The target is glutaredoxin from Blochmannia.

Target sequence: MSYDIVIYTKKNCPYCDRAKFFLVEQSLIFKEIVLSDDKSDPAYLEMYNRSKGCVTVPQVFINNNHVGGSDDLLKLGRNRKDLEQLLK

Starting minibinder: DDEEEFDDPSPRVRKIFREIIRILQKILKARENGEDSEEIRKLIKQLKKLLKQLGDEEFGDFVRRIKRAVKKVLKEVEEEED

Structure prediction before any mutation:
Amino acid sequence: MSYDIVIYTKKNCPYCDRAKFFLVEQSLIFKEIVLSDDKSDPAYLEMYNRSKGCVTVPQVFINNNHVGGSDDLLKLGRNRKDLEQLLK
Amino acid sequence: DDEEEFDDPSPRVRKIFREIIRILQKILKARENGEDSEEIRKLIKQLKKLLKQLGDEEFGDFVRRIKRAVKKVLKEVEEEED
Repeated sequence: MSYDIVIYTKKNCPYCDRAKFFLVEQSLIFKEIVLSDDKSDPAYLEMYNRSKGCVTVPQVFINNNHVGGSDDLLKLGRNRKDLEQLLK
Repeated sequence: DDEEEFDDPSPRVRKIFREIIRILQKILKARENGEDSEEIRKLIKQLKKLLKQLGDEEFGDFVRRIKRAVKKVLKEVEEEED
């Protein structure tokens, strides 16, 4: 029953807040990695590499599957079977 | 039709909201790890104080969704024990 959710965010990011709120609504636990605005931040490079080129936040990963940003996460949640499959 | 429900709360409400999320995460993690029920009760008290700070009047739909999400998590936690 364990899963791993990582979300990359920034301060003052409404889309990030929406994504985090959605995860809480699903009673899901996540790890948040808050990026600075400095692209030399190692976490920013990590996000870029894991997402194969994404430079914006939020970026959500469920069990190391790249879900995408806020809109992608909300789309995934509209079909609970798809979300549950990733959580396995 | 789904686009009509996208409202951005004020910076003050967003700050309180982020604190609520942080505490909900701590409660969920504590339950998952089987941590002490007294620690969970302290977190629940903090969460209830934050909910009072939000109020209902400024952010109708957004605040209502937050309260529903909080109620769901608390129901799951409190149904198991004290």

Every structure and binding outcome here is computed rather than measured.

If the binder carried K72R, would it bind more strongly? K72, on helix 3, hydrogen-bonds to the backbone of the target's E25 and lies near the like-charged target residue R80.

Result: No, predicted binding stays about the same. R72 keeps the positive charge but only grazes E25, which suggests the hydrogen bond matters little. The starting design remains the incumbent, the best so far.

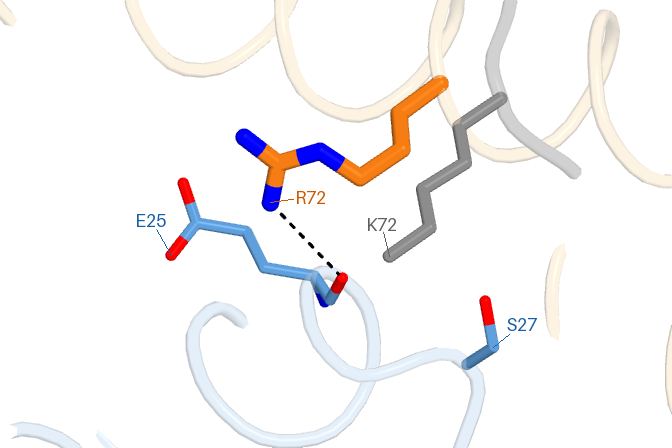
K72R beside target E25 and S27, with the old side chain gray, the new one orange and the target's residues blue. Only one of the repeated predictions is pictured each time, with dashes for its possible hydrogen bonds; the text counts only contacts that most of the models share.

Is Q25K an upgrade over the incumbent? Q25, on helix 1, hydrogen-bonds to the backbone of target L28 and F30 and rests against I29 and F30.

Result: No, it's a large predicted downgrade. The binder no longer settles into a trustworthy pose, so its contacts can't be read. A charged side chain is probably a poor match for this greasy stretch of target loop.

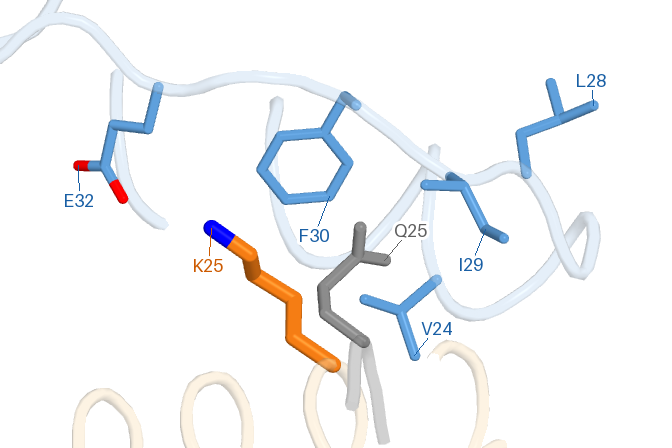
Q25K with target V24, L28, I29, F30 and E32.

Is Q25N+E76K bad news for binding? Q25 holds the backbone of that same loop, while E76, on helix 3, just brushes target S27.

Result: Yes, the prediction is bad news. N25 makes neither backbone bond and hardly reaches I29 and F30, while K76 still only brushes S27. The pose shifts, and binder L28 leaves S27. Asparagine may be too short to stand in for glutamine, though the charge reversal could also contribute.

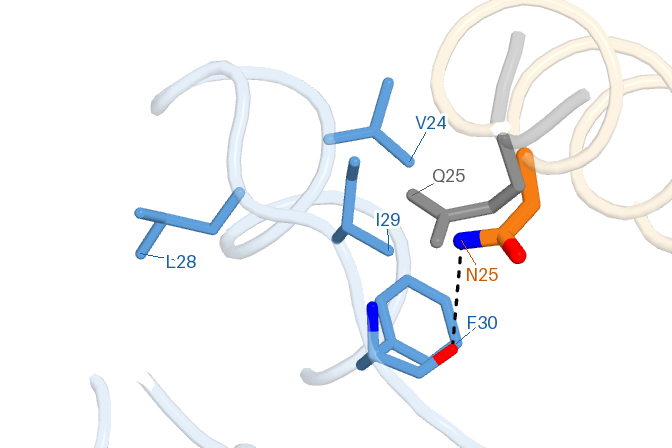
Q25N with target V24, L28, I29 and F30.

Does Q25L tend to improve or spoil binding? It replaces the amide that bonds to the backbone of target L28 and F30 with plain hydrocarbon.

Result: It improves predicted binding, and Q25L joins the incumbent. L25 gives up the hydrogen bonds but nestles against target V24, I29 and F30. Its neighbours adjust: binder I21 trades V24 for D17, and binder L28 trades I29 for V24. Covering this hydrophobic patch is apparently worth more than bonding to its backbone.

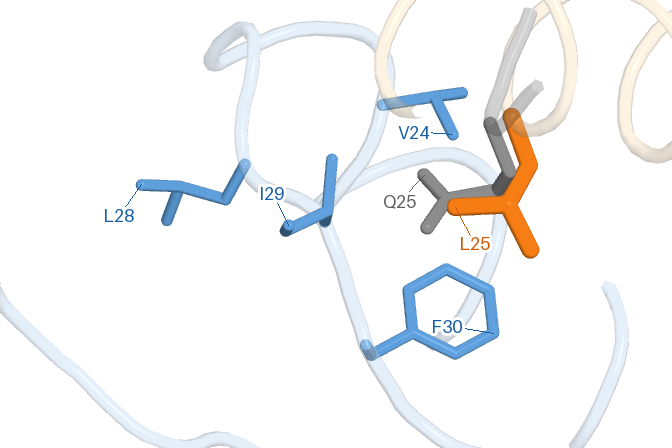
Q25L with target V24, L28, I29 and F30.

E81I: good idea or bad idea? E81 sits at the end of helix 3, with no lasting contact with the target.

Result: Bad idea, as predicted binding drops sharply. I81 makes no stable contact either, and binder L25 slips off target V24. The contacts don't explain so large an effect from this position.

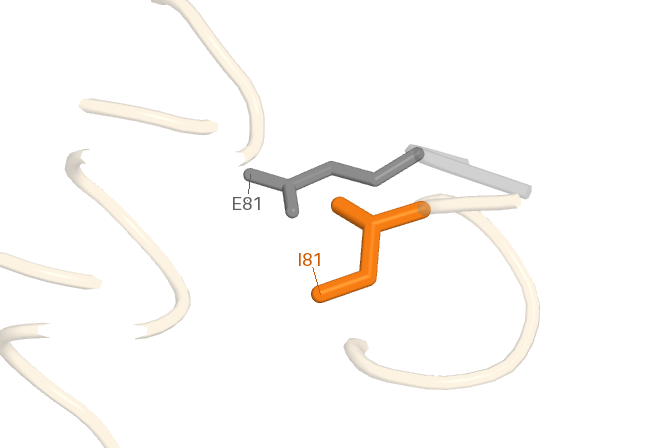
E81I, with no target residue close enough to draw.

Would binding get stronger with E5V+L28M? In the incumbent, loop residue E5 forms a salt bridge with target R78, and the binder's L28, on helix 1, leans on target V24 and S27.

Result: No, it is predicted to weaken. V5 loses the salt bridge, and M28 lies against target S27, L28 and I29, away from V24. Binder K72 gains a hydrogen bond to S27, but L25 loses V24 and A69 loses target E25. The thinner cover over V24 or the missing bridge could be responsible, and this trial can't separate them.

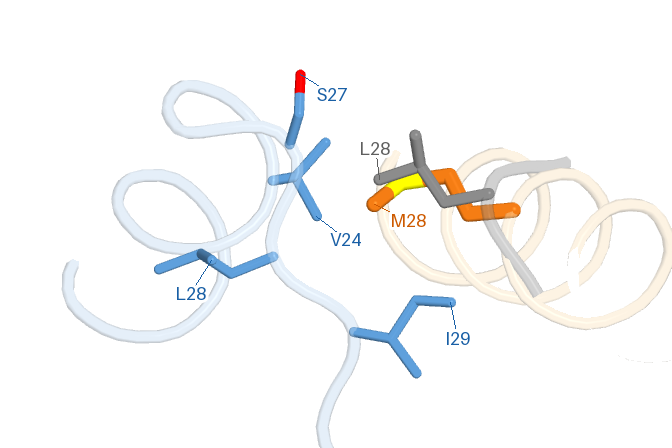
L28M with target V24, S27, L28 and I29.

Does D1S+D36S count as an upgrade? Both aspartates lie in binder loops, and neither touches the target consistently.

Result: Yes, it's a predicted upgrade, and both mutations join Q25L in the incumbent. The serines also stay clear of the target, so contacts offer no explanation. Shedding negative charge might help indirectly, but neither mutation can be credited alone.

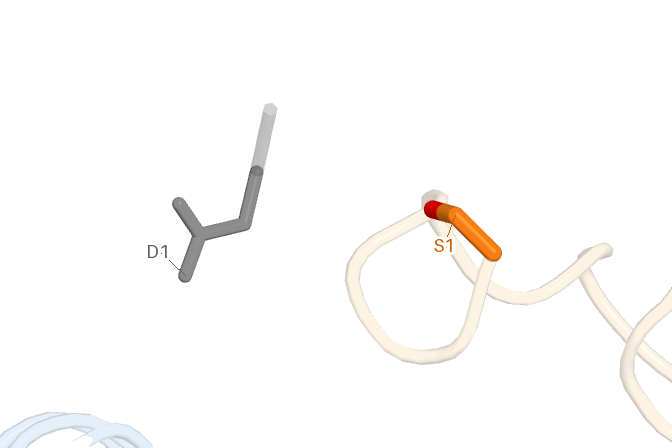
D1S, with the old binder laid onto the new pose and no target residue near enough to show.

Would L25N be bad news for the binder? L25 currently covers target V24, I29 and F30.

Result: Yes, very bad news for predicted binding. N25 keeps only the contact with F30. Asparagine is near leucine in size but polar, so the likely cost is lost hydrophobic packing.

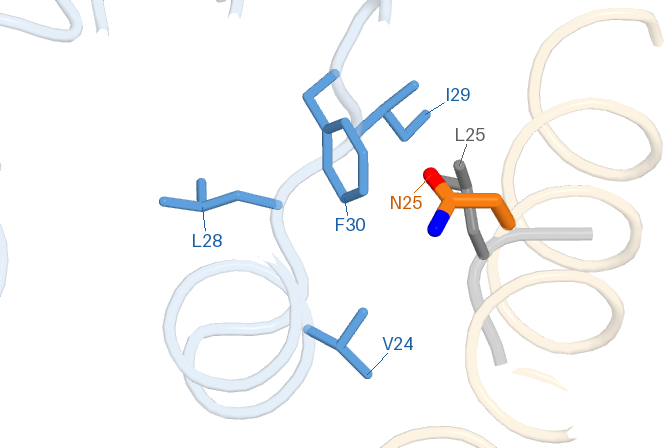
L25N with target V24, L28, I29 and F30.

Does L25N+K72R improve binding or spoil it? L25 sits on the target's hydrophobic patch, and K72 now only skims target E25.

Result: It badly spoils predicted binding. N25 hydrogen-bonds to the backbone of target F30, and R72 to that of E25. Binder L28 moves from V24 to I29, and I21 loses D17. The new bonds don't seem to repay the loss of leucine's packing.

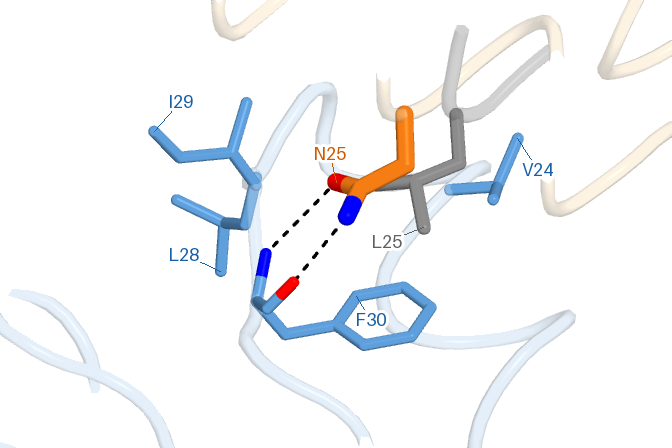
L25N from the pair with K72R, among target V24, L28, I29 and F30.

How about L24M+L25N, good idea or bad? These neighbouring helix 1 leucines both touch target V24, and L25 also reaches I29 and F30.

Result: Bad idea, with a steep fall in predicted affinity. M24 stays on V24, while N25 rests on F30 and bonds to its backbone, leaving V24 and I29. L25N alone does similar damage, so this says little about methionine beyond its not rescuing the design.

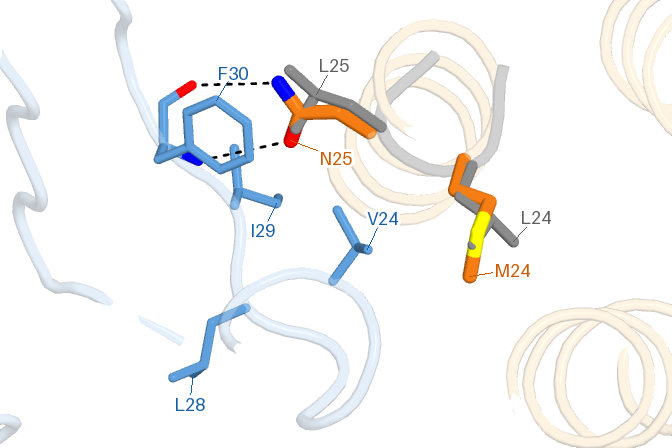
L24M+L25N with target V24, L28, I29 and F30.

If the binder carried D61E, would it hold on more tightly? D61 is on helix 3 and makes no regular contact with the target.

Result: No, predicted binding is about the same. E61 is longer but keeps the same charge and still doesn't engage the target. The incumbent keeps D61.

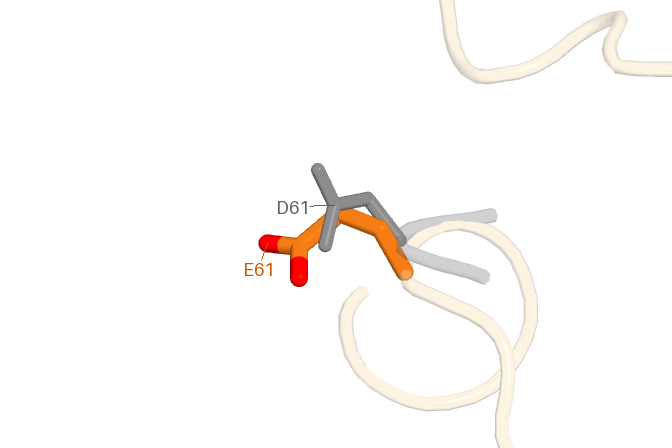
D61E, with no target residue in drawing range.

Is D2N an upgrade? D2 lies in the binder's N-terminal loop, without a settled contact on the target.

Result: No, it's a sideways move in the prediction, and D2 stays. N2 finds no partner either. Removing a negative charge near the terminus evidently doesn't always help.

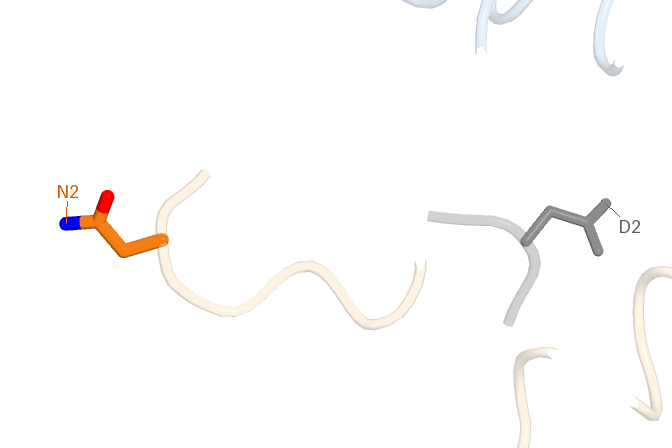
D2N, with the old binder overlaid on the new pose and no target residue close enough to appear.

Is L25N+F62T bad news for binding? L25 touches target V24, I29 and F30, whereas F62, on helix 3, has no persistent target contact.

Result: Yes, predicted binding is far weaker. N25 holds only F30, by packing and a backbone hydrogen bond, and T62 stays off the target. The pose shifts, with binder I21 losing D17, L28 losing V24 and A69 losing F21. Shrinking F62 might disturb the binder's own fold, but L25N is enough to account for a large drop.

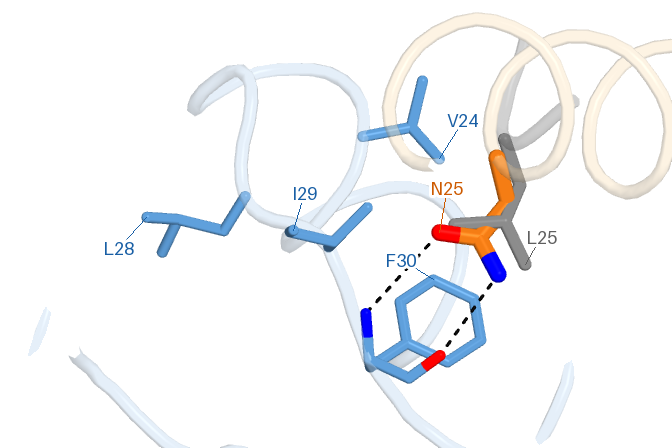
L25N from the pair with F62T, beside target V24, L28, I29 and F30.

Does E5R tend to help or hurt? In the present incumbent, the binder's E5 no longer has a stable partner on the target.

Result: It seems to do neither to predicted binding, so E5 stays. R5 makes no lasting contact, though binder V73 now meets target E25. Tolerance of a charge reversal suggests that the earlier salt bridge to R78 is not essential to this design.

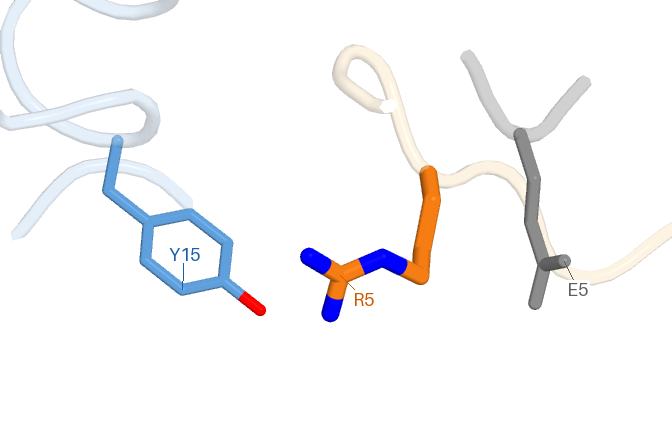
E5R near target Y15, with the old binder laid onto the new pose.

K72R on its own in this incumbent: good idea or bad idea? K72 makes only glancing contact with target E25.

Result: Neither, as predicted binding holds steady and K72 stays. R72 touches E25 just as lightly. As in the starting design, the two basic side chains look interchangeable at this edge of the interface.

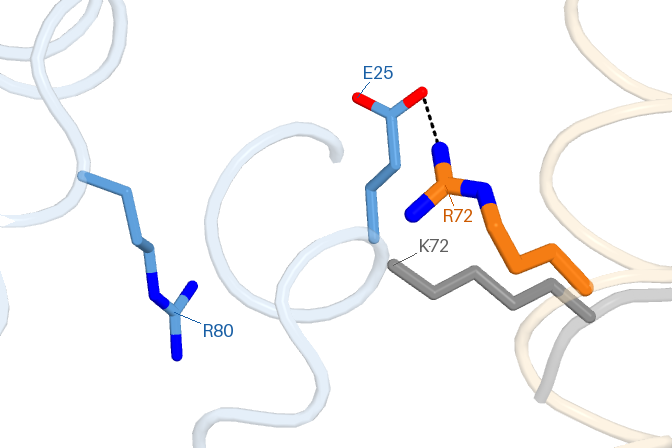
K72R with target E25 and R80.

Would I21Y strengthen binding? I21, on helix 1, fits against D17, K20 and F21 of the target's helix.

Result: No, predicted binding is much weaker, and no reliable pose emerges. Tyrosine's large ring and polar hydroxyl probably can't be accommodated where the compact isoleucine sits.

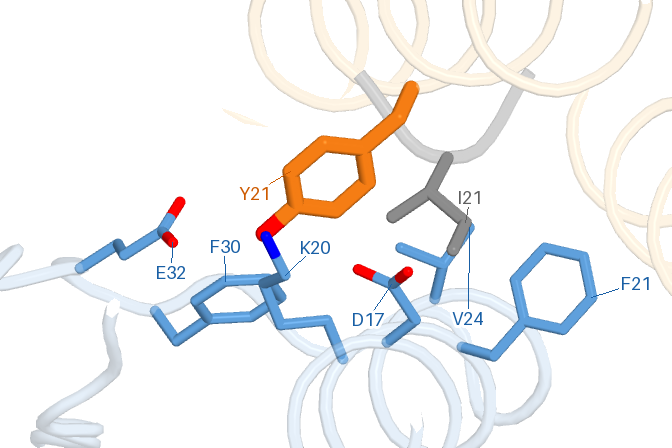
I21Y with target D17, K20, F21, V24, F30 and E32.

Is I66L+E76Q an upgrade over the incumbent? Both positions are on helix 3, where I66 presses on target F21 and E76 now hydrogen-bonds to target S27.

Result: No, it's a large predicted downgrade. L66 still touches F21, but Q76 loses S27 and the pose shifts. Binder I21 comes off D17 and F21, and L25 off V24, while binder L28 picks up I29. Either the altered side-chain shape or the lost hydrogen bond could be unseating helix 1.

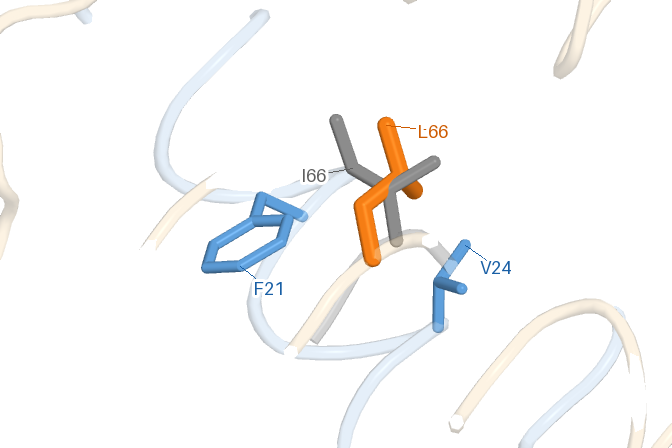
I66L with target F21 and V24, the old binder laid onto the new pose.

The best design overall carries D1S+Q25L+D36S. It is predicted to bind far better than the start, with a confidently modelled interface.

Final sequence: SDEEEFDDPSPRVRKIFREIIRILLKILKARENGESSEEIRKLIKQLKKLLKQLGDEEFGDFVRRIKRAVKKVLKEVEEEED

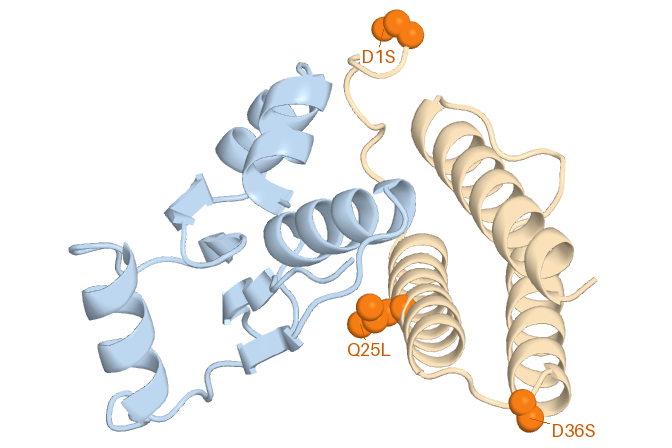
The final complex, with the target pale blue, the binder pale orange and side chains that differ from the start as orange spheres.

The predictions favor a binder that covers the target's F21, V24, I29 and F30 with well-fitted hydrophobic side chains. Binder position 25 gives the clearest lesson: leucine beats glutamine, while asparagine and lysine do worse than either. Position 21 favors compact isoleucine over tyrosine against target D17, K20 and F21. Binder L24 and L28 add cover over V24, and F17, I66 and A69 gather around F21, although none of these was changed alone.

Polar contacts frame this patch in the model. Binder R18 and R65 form salt bridges with target D17 and E25, K29 bonds to the backbone of F30, and E76 bonds to S27. Their individual worth is untested. Binder position 72 accepts lysine or arginine, and the single swaps at 2, 5 and 61 make little difference.

Away from the interface, the predictions favor the serine pair at 1 and 36 and disfavor isoleucine at 81, for reasons the contacts don't reveal. They also argue against a bulky ring at 21, the pairs E5V+L28M and I66L+E76Q, and above all trading hydrophobic packing at 25 for a polar or charged side chain.